Nanobody mutations against 4-coumarate--CoA ligase

The target is 4-coumarate--CoA ligase.

Target sequence: MVVISHVGAPAELEALLLTHPEIADAAVIPFPDREVGQYPMAYIVRKGGSRLSETGVMEFVAKRVAPYKRIRKVAFVSAIPKNPSGKILRKDLIKLATSKL

Starting nanobody binder, numbered sequentially along the chain: EVQLVESGGGLVQAGGSLRLSCVASGIDISDDPLAWYRQPPGNERDWVATIARSYLMYADSVKGRFTVSRDNAKNTLYLQMNSLEPEDTATYYCWDFLDEIWGQGTLVTVSS

Backbone model:
């Protein structure tokens, strides 16, 4: 499997994720992969009381995007880090996800 | 202003060697997770290798022939390519995971 050059579609996937009724907030980052180089990873804040699973998130996206845009890793968090203007601190999330690499 | 620039591509005969460089300007790529990709003519971009602090991985097709390295003092990522095959013909790109940017590419042509 090959990775298509448009790895930088985080806004598209984030907007899609926010259409899910159980997702309160989302951020998408590139994550390194040993077979294809990288794939999208999502950080998800669930709405209160939600039991949405990692598989539920991944299937929701998989039905709505081309295969190379499919999210292959999910982490549930209490909040997405943002600067005072409300912009996602994407570098911080990438550093967190890749800190053991 | 912020960019990655690949160089070192060219025409080489099968069995030969080349060393590619990727120099960053406007950003510091020290200790960033960095990767090489390649796009063969008429094909999709394929992953080649990734380097991070404790992480060094190669695609199966290049293992043992290619070595990725970095020189943080020069803000540069390298790809040493040995035992080149015609199937290695591609435009080679570097990628910075943290800044999410690609270089413009350098063409490698391996003749038989």
């Amino acid at each position: 499997m090959v990775v298509i050059s448009h790895v930088g579609a985080p806004a598209e996937l984030e907007a899609l994720l926010l259409t899910h009724p159980e997702i309160a907030d989302a951020a998408v980052i590139p994550f390194p992969d040993r077979e294809v180089g990288q794939y999208p990873m999502a950080y998800i804040v669930r709405k209160g009381g939600s039991r949405l699973s990692e598989t539920g998130v991944m299937e929701f996206v998989a039905k709505r995007v081309a295969p190379y845009k499919r999210i292959r890793k999910v982490a549930f968090v209490s909040a997405i880090p943002k600067n005072p203007s409300g912009k996602i601190l994407r570098k911080d999330l990438i550093k967190l996800a890749t800190s053991k690499l | 202003e912020v960019q990655l620039v690949e160089s070192g591509g060219g025409l080489v005969q099968a069995g030969g060697s080349l060393r590619l460089s990727c120099v960053a300007s406007g950003i510091d790529i020290s200790d960033d997770p960095l990767a090489w990709y390649r796009q063969p003519p008429g094909n999709e971009r394929d992953w080649v290798a990734t380097i991070a602090r404790s992480y060094l991985m190669y695609a199966d097709s290049v293992k043992g022939r290619f070595t990725v390295s970095r020189d943080n003092a020069k803000n540069t990522l390298y790809l040493q390519m040995n035992s080149l095959e015609p199937e290695d013909t591609a435009t080679y790109y570097c990628w910075d995971f943290l800044d999410e940017i690609w270089g413009q590419g350098t063409l490698v042509t391996v003749s038989s």

All structures and effects on binding here are computed predictions, not laboratory measurements.

Trial 1. In the binder's CDR3, L98 touches target I94 and K95, while E100 touches target P30 and I94 and forms a salt bridge with R90. Is predicted binding better after L98F and E100M?

Result: Better, yes, and this becomes the current lead. F98 adds contact with target K91. M100 gives up the salt bridge but lies against target P10, P30, R90 and I94. Wider nonpolar contact probably outweighs the lost charge pair, though neither mutation can be credited alone.

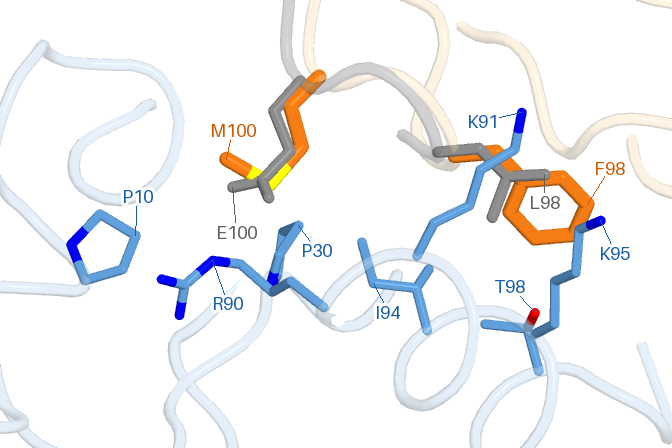
L98F and E100M near target P10, P30, K91 and I94, with old side chains gray, new ones orange and target residues blue. Here and below, any dashes link polar atoms that lie close in one sampled model; the text follows the consensus of the predictions, so the two can differ.

Trial 2. Binder S54, in CDR2, hydrogen-bonds to the backbone of target L101, and F97, in CDR3, rests on target P30, P32 and Q38. Say whether S54Y with F97V raises predicted binding.

Result: It doesn't; it lowers it sharply, and no reliable placement emerges. Valine may be too short to replace the ring, or tyrosine may crowd the loop.

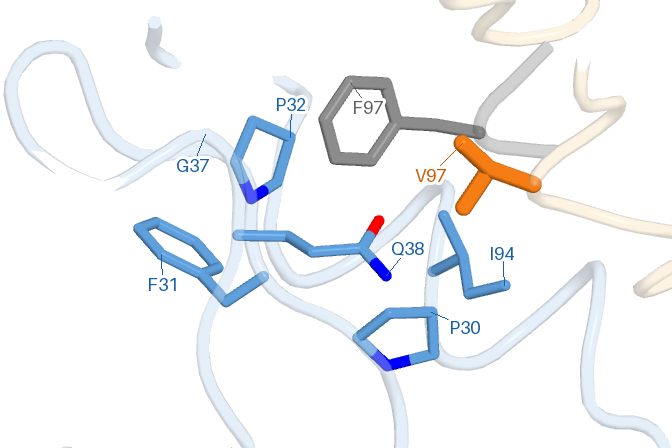
F97V beside target P30, P32 and Q38.

Trial 3. In CDR2, binder A52 touches target L101, and R53 makes a backbone hydrogen bond with it. Say whether A52Y with R53L hurts or helps predicted binding.

Result: Hurts, badly. The complex is too uncertain to read contacts from, but added bulk may disturb how this loop meets the end of the target chain.

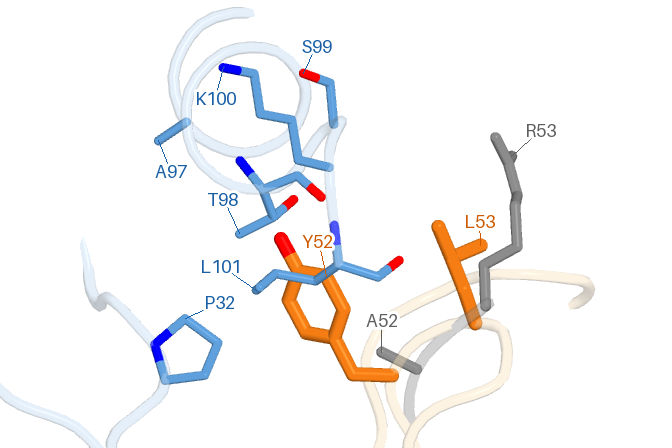
A52Y and R53L, laid onto the earlier design's pose, near target P32 and L101.

Trial 4. Binder R53 bonds to the backbone of target L101, and M100 covers target P10, P30, R90 and I94. Indicate whether R53T with M100T raises, lowers or preserves predicted binding.

Result: Lowers it greatly, leaving no dependable pose. Threonine probably lacks methionine's nonpolar reach, though the CDR2 mutation may also contribute.

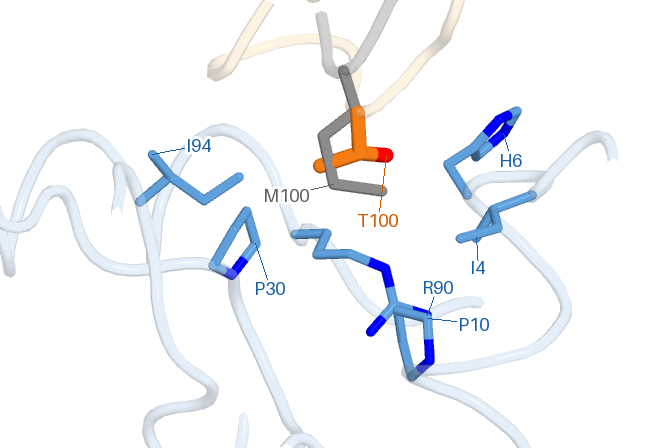
M100T among target P10, P30, R90 and I94.

Trial 5. Binder A52 touches target L101, and W95, in CDR3, meets target P30 and Q38. Before ordering A52D with W95Y, ask: is the pair expected to hurt binding?

Result: Yes, predicted binding suffers heavily, and the binder's position becomes uncertain. A charge beside leucine could be costly, as could a smaller ring against proline.

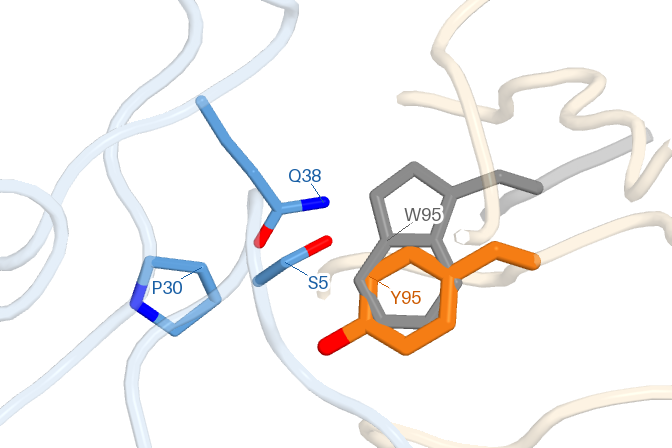
W95Y near target S5, P30 and Q38.

Trial 6. Binder R53 contacts target L101 through its backbone, and F97 sits against target P30, P32 and Q38. Does R53K with F97E hurt predicted binding?

Result: Yes, severely, with no trustworthy arrangement of the two proteins. Lysine keeps the positive charge, so the likelier cause is glutamate facing prolines that cannot balance its charge.

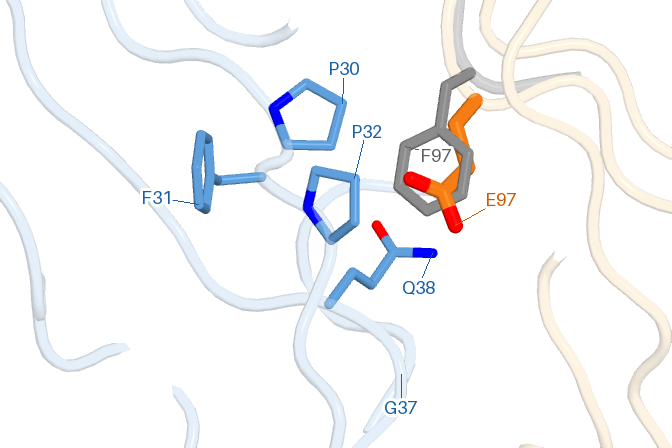
F97E, laid onto the earlier design's pose, beside target P30, P32 and Q38.

Trial 7. Binder P33, in CDR1, only grazes target T98, while M100 lies across target P10, P30, R90 and I94. Is predicted binding better after P33A and M100N?

Result: No, it is far worse, and no convincing complex forms. Short, polar asparagine seems ill suited to this largely nonpolar patch, and losing proline may also loosen CDR1.

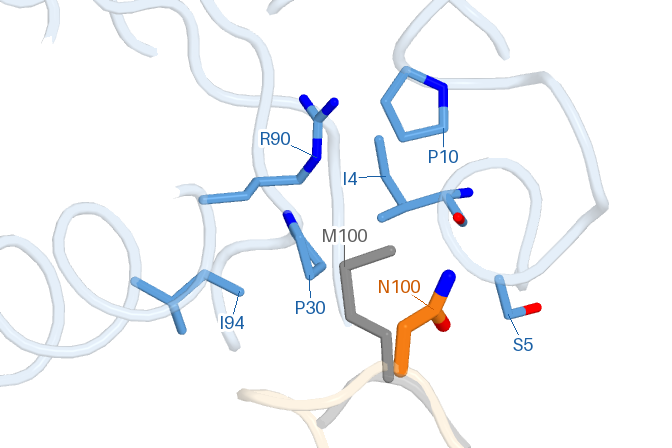
M100N, laid onto the earlier design's pose, near target P10, P30, R90 and I94.

Trial 8. Binder A52 and Y55, both in CDR2, touch target L101. Say whether A52V with Y55W raises predicted binding.

Result: It does, and both mutations enter the current lead. V52 now also reaches target P32, and W55 also reaches target R34. Binder R53 gains hydrogen bonds to the backbone of target T98 and L101. The larger side chains may fill space and settle the loop.

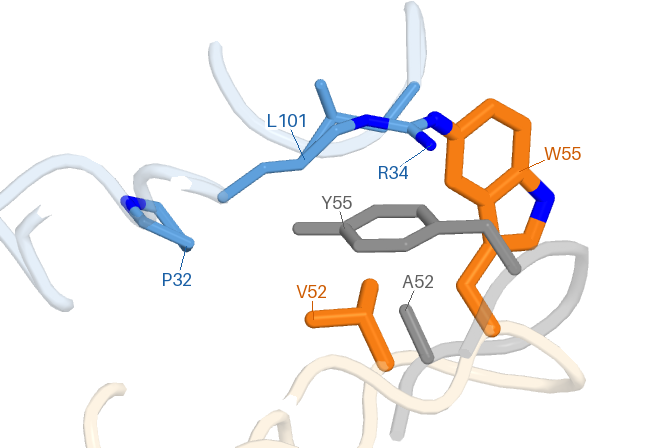
A52V and Y55W beside target P32, R34 and L101.

Trial 9. Binder V52 touches target P32 and L101, and F98 lies along target K91, I94 and K95. Say whether V52A with F98Y hurts or helps predicted binding.

Result: Hurts. Y98 keeps the same neighbors, but A52 has no steady contact, and binder R53 loses the bonds it just gained, although S54 picks one up with target L101. This points toward the loss of valine without clearing the tyrosine.

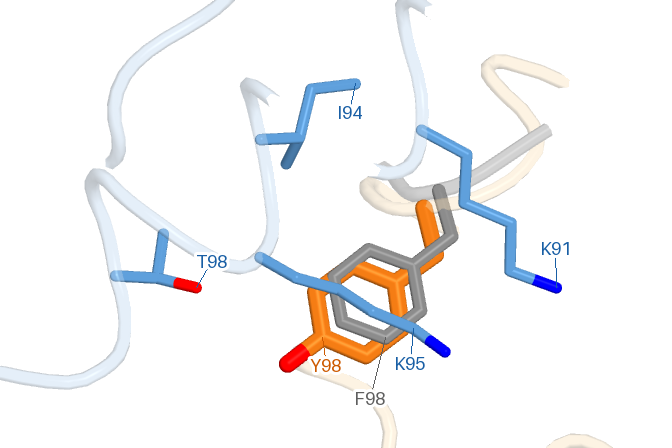
F98Y against target K91, I94 and K95.

Trial 10. Binder T50, in CDR2, just brushes target G37, and F97 rests on target P30, P32 and Q38. Indicate whether T50N with F97L raises, lowers or preserves predicted binding.

Result: Lowers it. N50 hydrogen-bonds to the backbone of target G37, and L97 keeps both prolines while trading target Q38 for I94. A flat ring may fit here better than leucine, and the new bond brings no net gain.

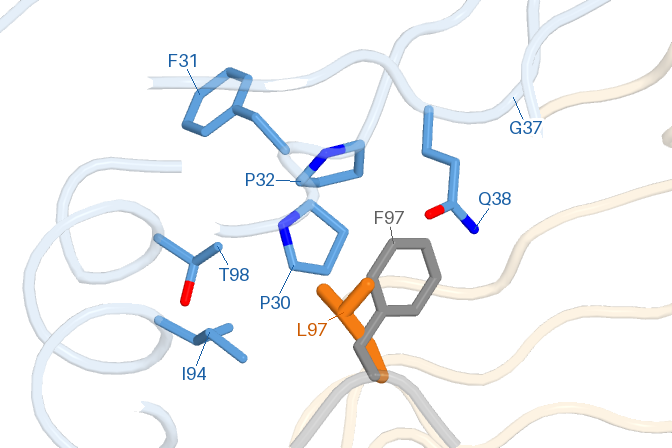
F97L near target P30, P32, Q38 and I94.

Trial 11. Binder F98 covers target K91, I94 and K95, and M100 covers target P10, P30, R90 and I94. Before ordering F98D with M100V, ask: is the pair expected to hurt binding?

Result: Yes, predicted binding suffers greatly, with no credible pose. Aspartate might seem to suit the lysines, but both mutations probably remove nonpolar cover from target I94.

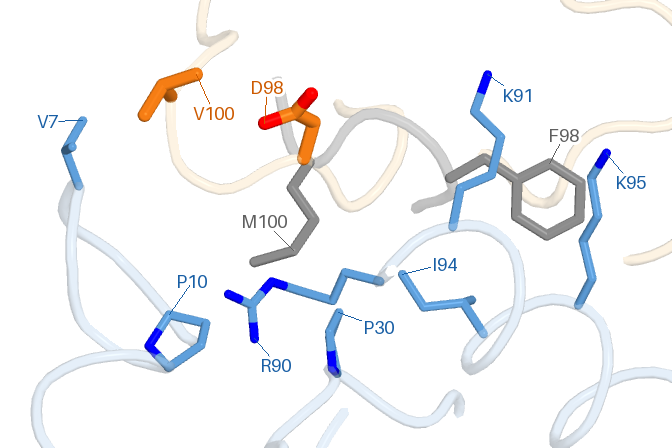
F98D and M100V, laid onto the earlier design's pose, near target P30, K91, I94 and K95.

Trial 12. Binder F97 meets target P30, P32 and Q38, and M100 meets target P10, P30, R90 and I94. Does F97M with M100Y hurt predicted binding?

Result: Yes, by a wide margin. M97 trades target Q38 for I94, Y100 loses target I94, and the binder's framework Y37 no longer hydrogen-bonds to target Q38. Shape seems to matter, since these similarly large residues make poor substitutes.

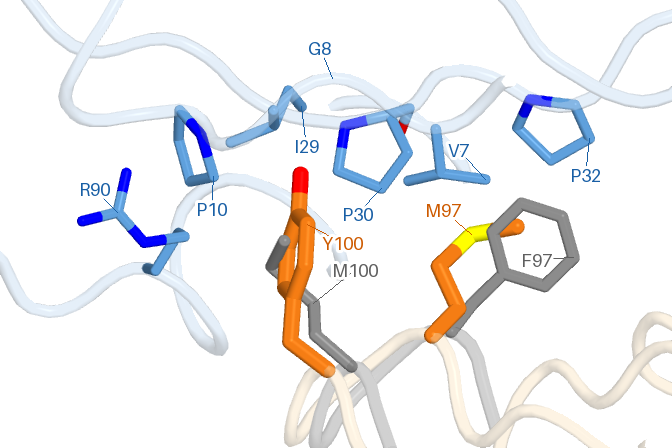
F97M and M100Y near target P10, P30, P32 and R90.

Trial 13. Binder M57, in CDR2, leans on target R34, and M100 spans target P10, P30, R90 and I94. Is predicted binding better after M57L and M100E?

Result: No, it is much worse. L57 still touches target R34, while E100 restores the salt bridge to target R90 but misses P10. As in trial 1, nonpolar contact appears more valuable here than the charge pair, though M57L may share the blame.

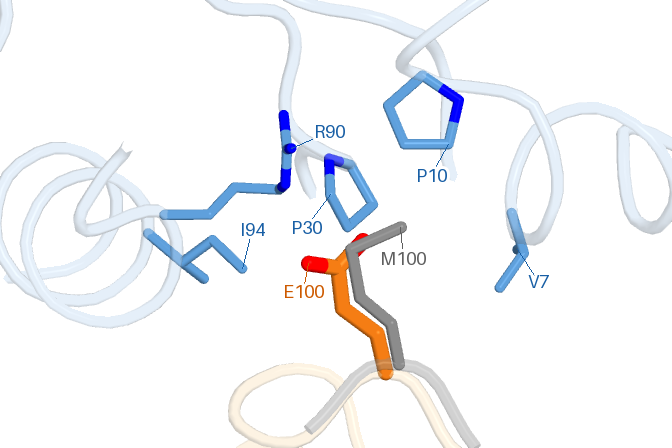
M100E among target P10, P30, R90 and I94.

Trial 14. Binder F97 faces target P30, P32 and Q38, and F98 faces target K91, I94 and K95. Say whether F97I with F98I raises predicted binding.

Result: It doesn't; it lowers it steeply. I98 keeps its partners, but I97 holds only target P30. Target Q38 hydrogen-bonds to binder W95 in place of Y37. Isoleucine at 97 probably covers too little of the target strand.

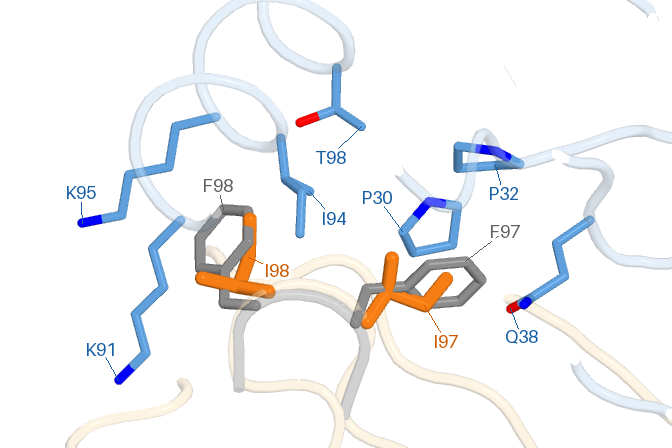
F97I and F98I near target P30, P32, I94 and K95.

Trial 15. Binder V52 sits against target P32 and L101, and M100 against target P10, P30, R90 and I94. Say whether V52R with M100Q hurts or helps predicted binding.

Result: Hurts. R52 hydrogen-bonds to the backbone of target L101 but leaves P32, Q100 leaves target P10, and binder R53 loses its bond to target T98. Polar replacements apparently do not make up for the lost proline contacts.

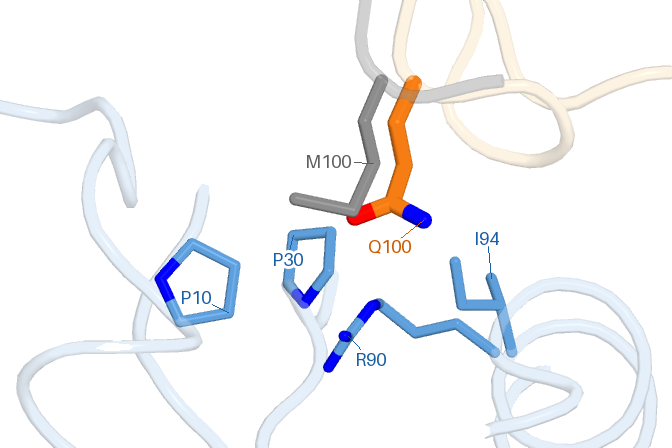
M100Q near target P10, P30, R90 and I94.

Trial 16. Binder D28, in CDR1, has no steady target contact, while W55 touches target R34 and L101. Indicate whether D28T with W55E raises, lowers or preserves predicted binding.

Result: Raises it, and both mutations join the current lead. E55 gives up target L101 and forms a salt bridge with target R34, a plausible source of the gain. T28 still has no steady contact, but an indirect contribution cannot be excluded.

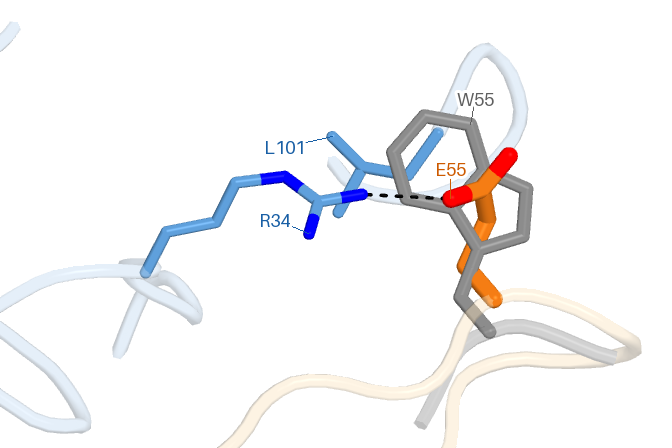
W55E beside target R34 and L101.

Trial 17. In the current lead, binder W95 only skims target P30 and Q38, and M100 touches target P10, P30 and I94. Before ordering W95H with M100Y, ask: is the pair expected to hurt binding?

Result: Yes, predicted binding suffers severely, and the binder shifts. H95 hydrogen-bonds to target Q38, but Y100 trades target I94 for S5, and binder V52 loses target L101. As in trial 12, tyrosine at 100 misses that isoleucine, suggesting a poor fit.

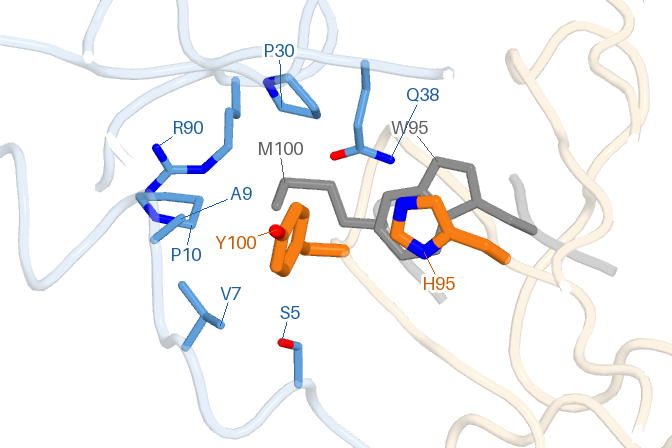
W95H and M100Y near target S5, P10, P30 and Q38.

Trial 18. Binder V52 touches target P32 and L101, and M57 lies against target R34. Does V52F with M57E hurt predicted binding?

Result: Yes, it does. F52 trades target P32 for T98, and binder R53 loses its bonds to the backbone of target T98 and S99. E57 touches target R34 without forming a salt bridge. The ring may displace the loop, with no new charge pair to compensate.

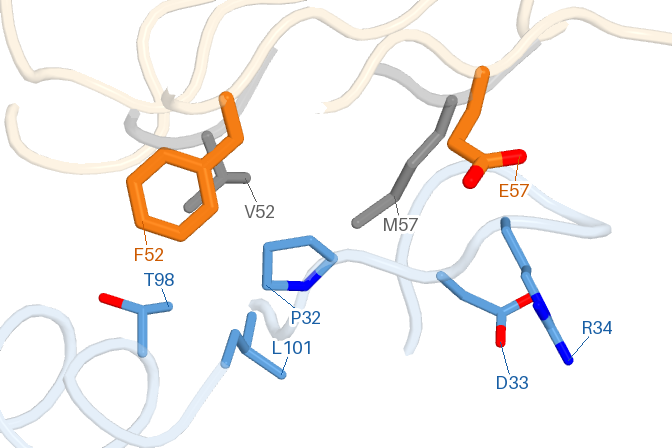
V52F and M57E near target P32, R34, T98 and L101.

The best design overall comes from trial 16 and differs from the start by D28T, A52V, Y55E, L98F and E100M. Its interface is modelled with confidence, and its predicted binding is far better than the starting design's.

Final sequence: EVQLVESGGGLVQAGGSLRLSCVASGITISDDPLAWYRQPPGNERDWVATIVRSELMYADSVKGRFTVSRDNAKNTLYLQMNSLEPEDTATYYCWDFFDMIWGQGTLVTVSS

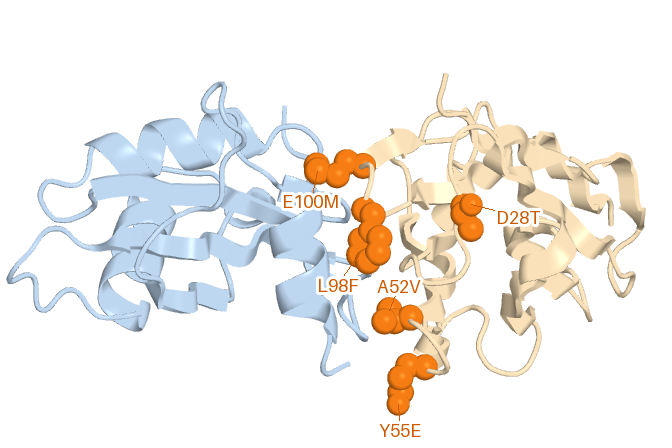
The whole final complex, with the target pale blue, the binder pale orange and side chains that differ from the start as orange spheres.

Against this target, the predictions favor a well-fitted nonpolar CDR3: phenylalanine at 97 over target P30, P32 and Q38, phenylalanine at 98 along the helix bearing target K91, I94 and K95, and flexible methionine at 100 across target P10, P30 and I94. In CDR2 they favor a compact valine at 52 between target P32 and L101, with binder R53 bonding to the backbone at the target's chain end. Acidic side chains suit binder 55, opposite target R34, and binder 99, where the untested aspartate pairs with target K91. The framework contributes throughout, with binder W47 against the target's R34 to G37 loop and Y37 bonded to target Q38 in the final design.

Because mutations came in pairs, these preferences are inferences. The predictions argue against replacing binder F97 or W95, against short, polar, charged or aromatic residues at 100, and against bulk or charge at 52. They also disfavor giving up contact with the target's prolines for an extra hydrogen bond or salt bridge.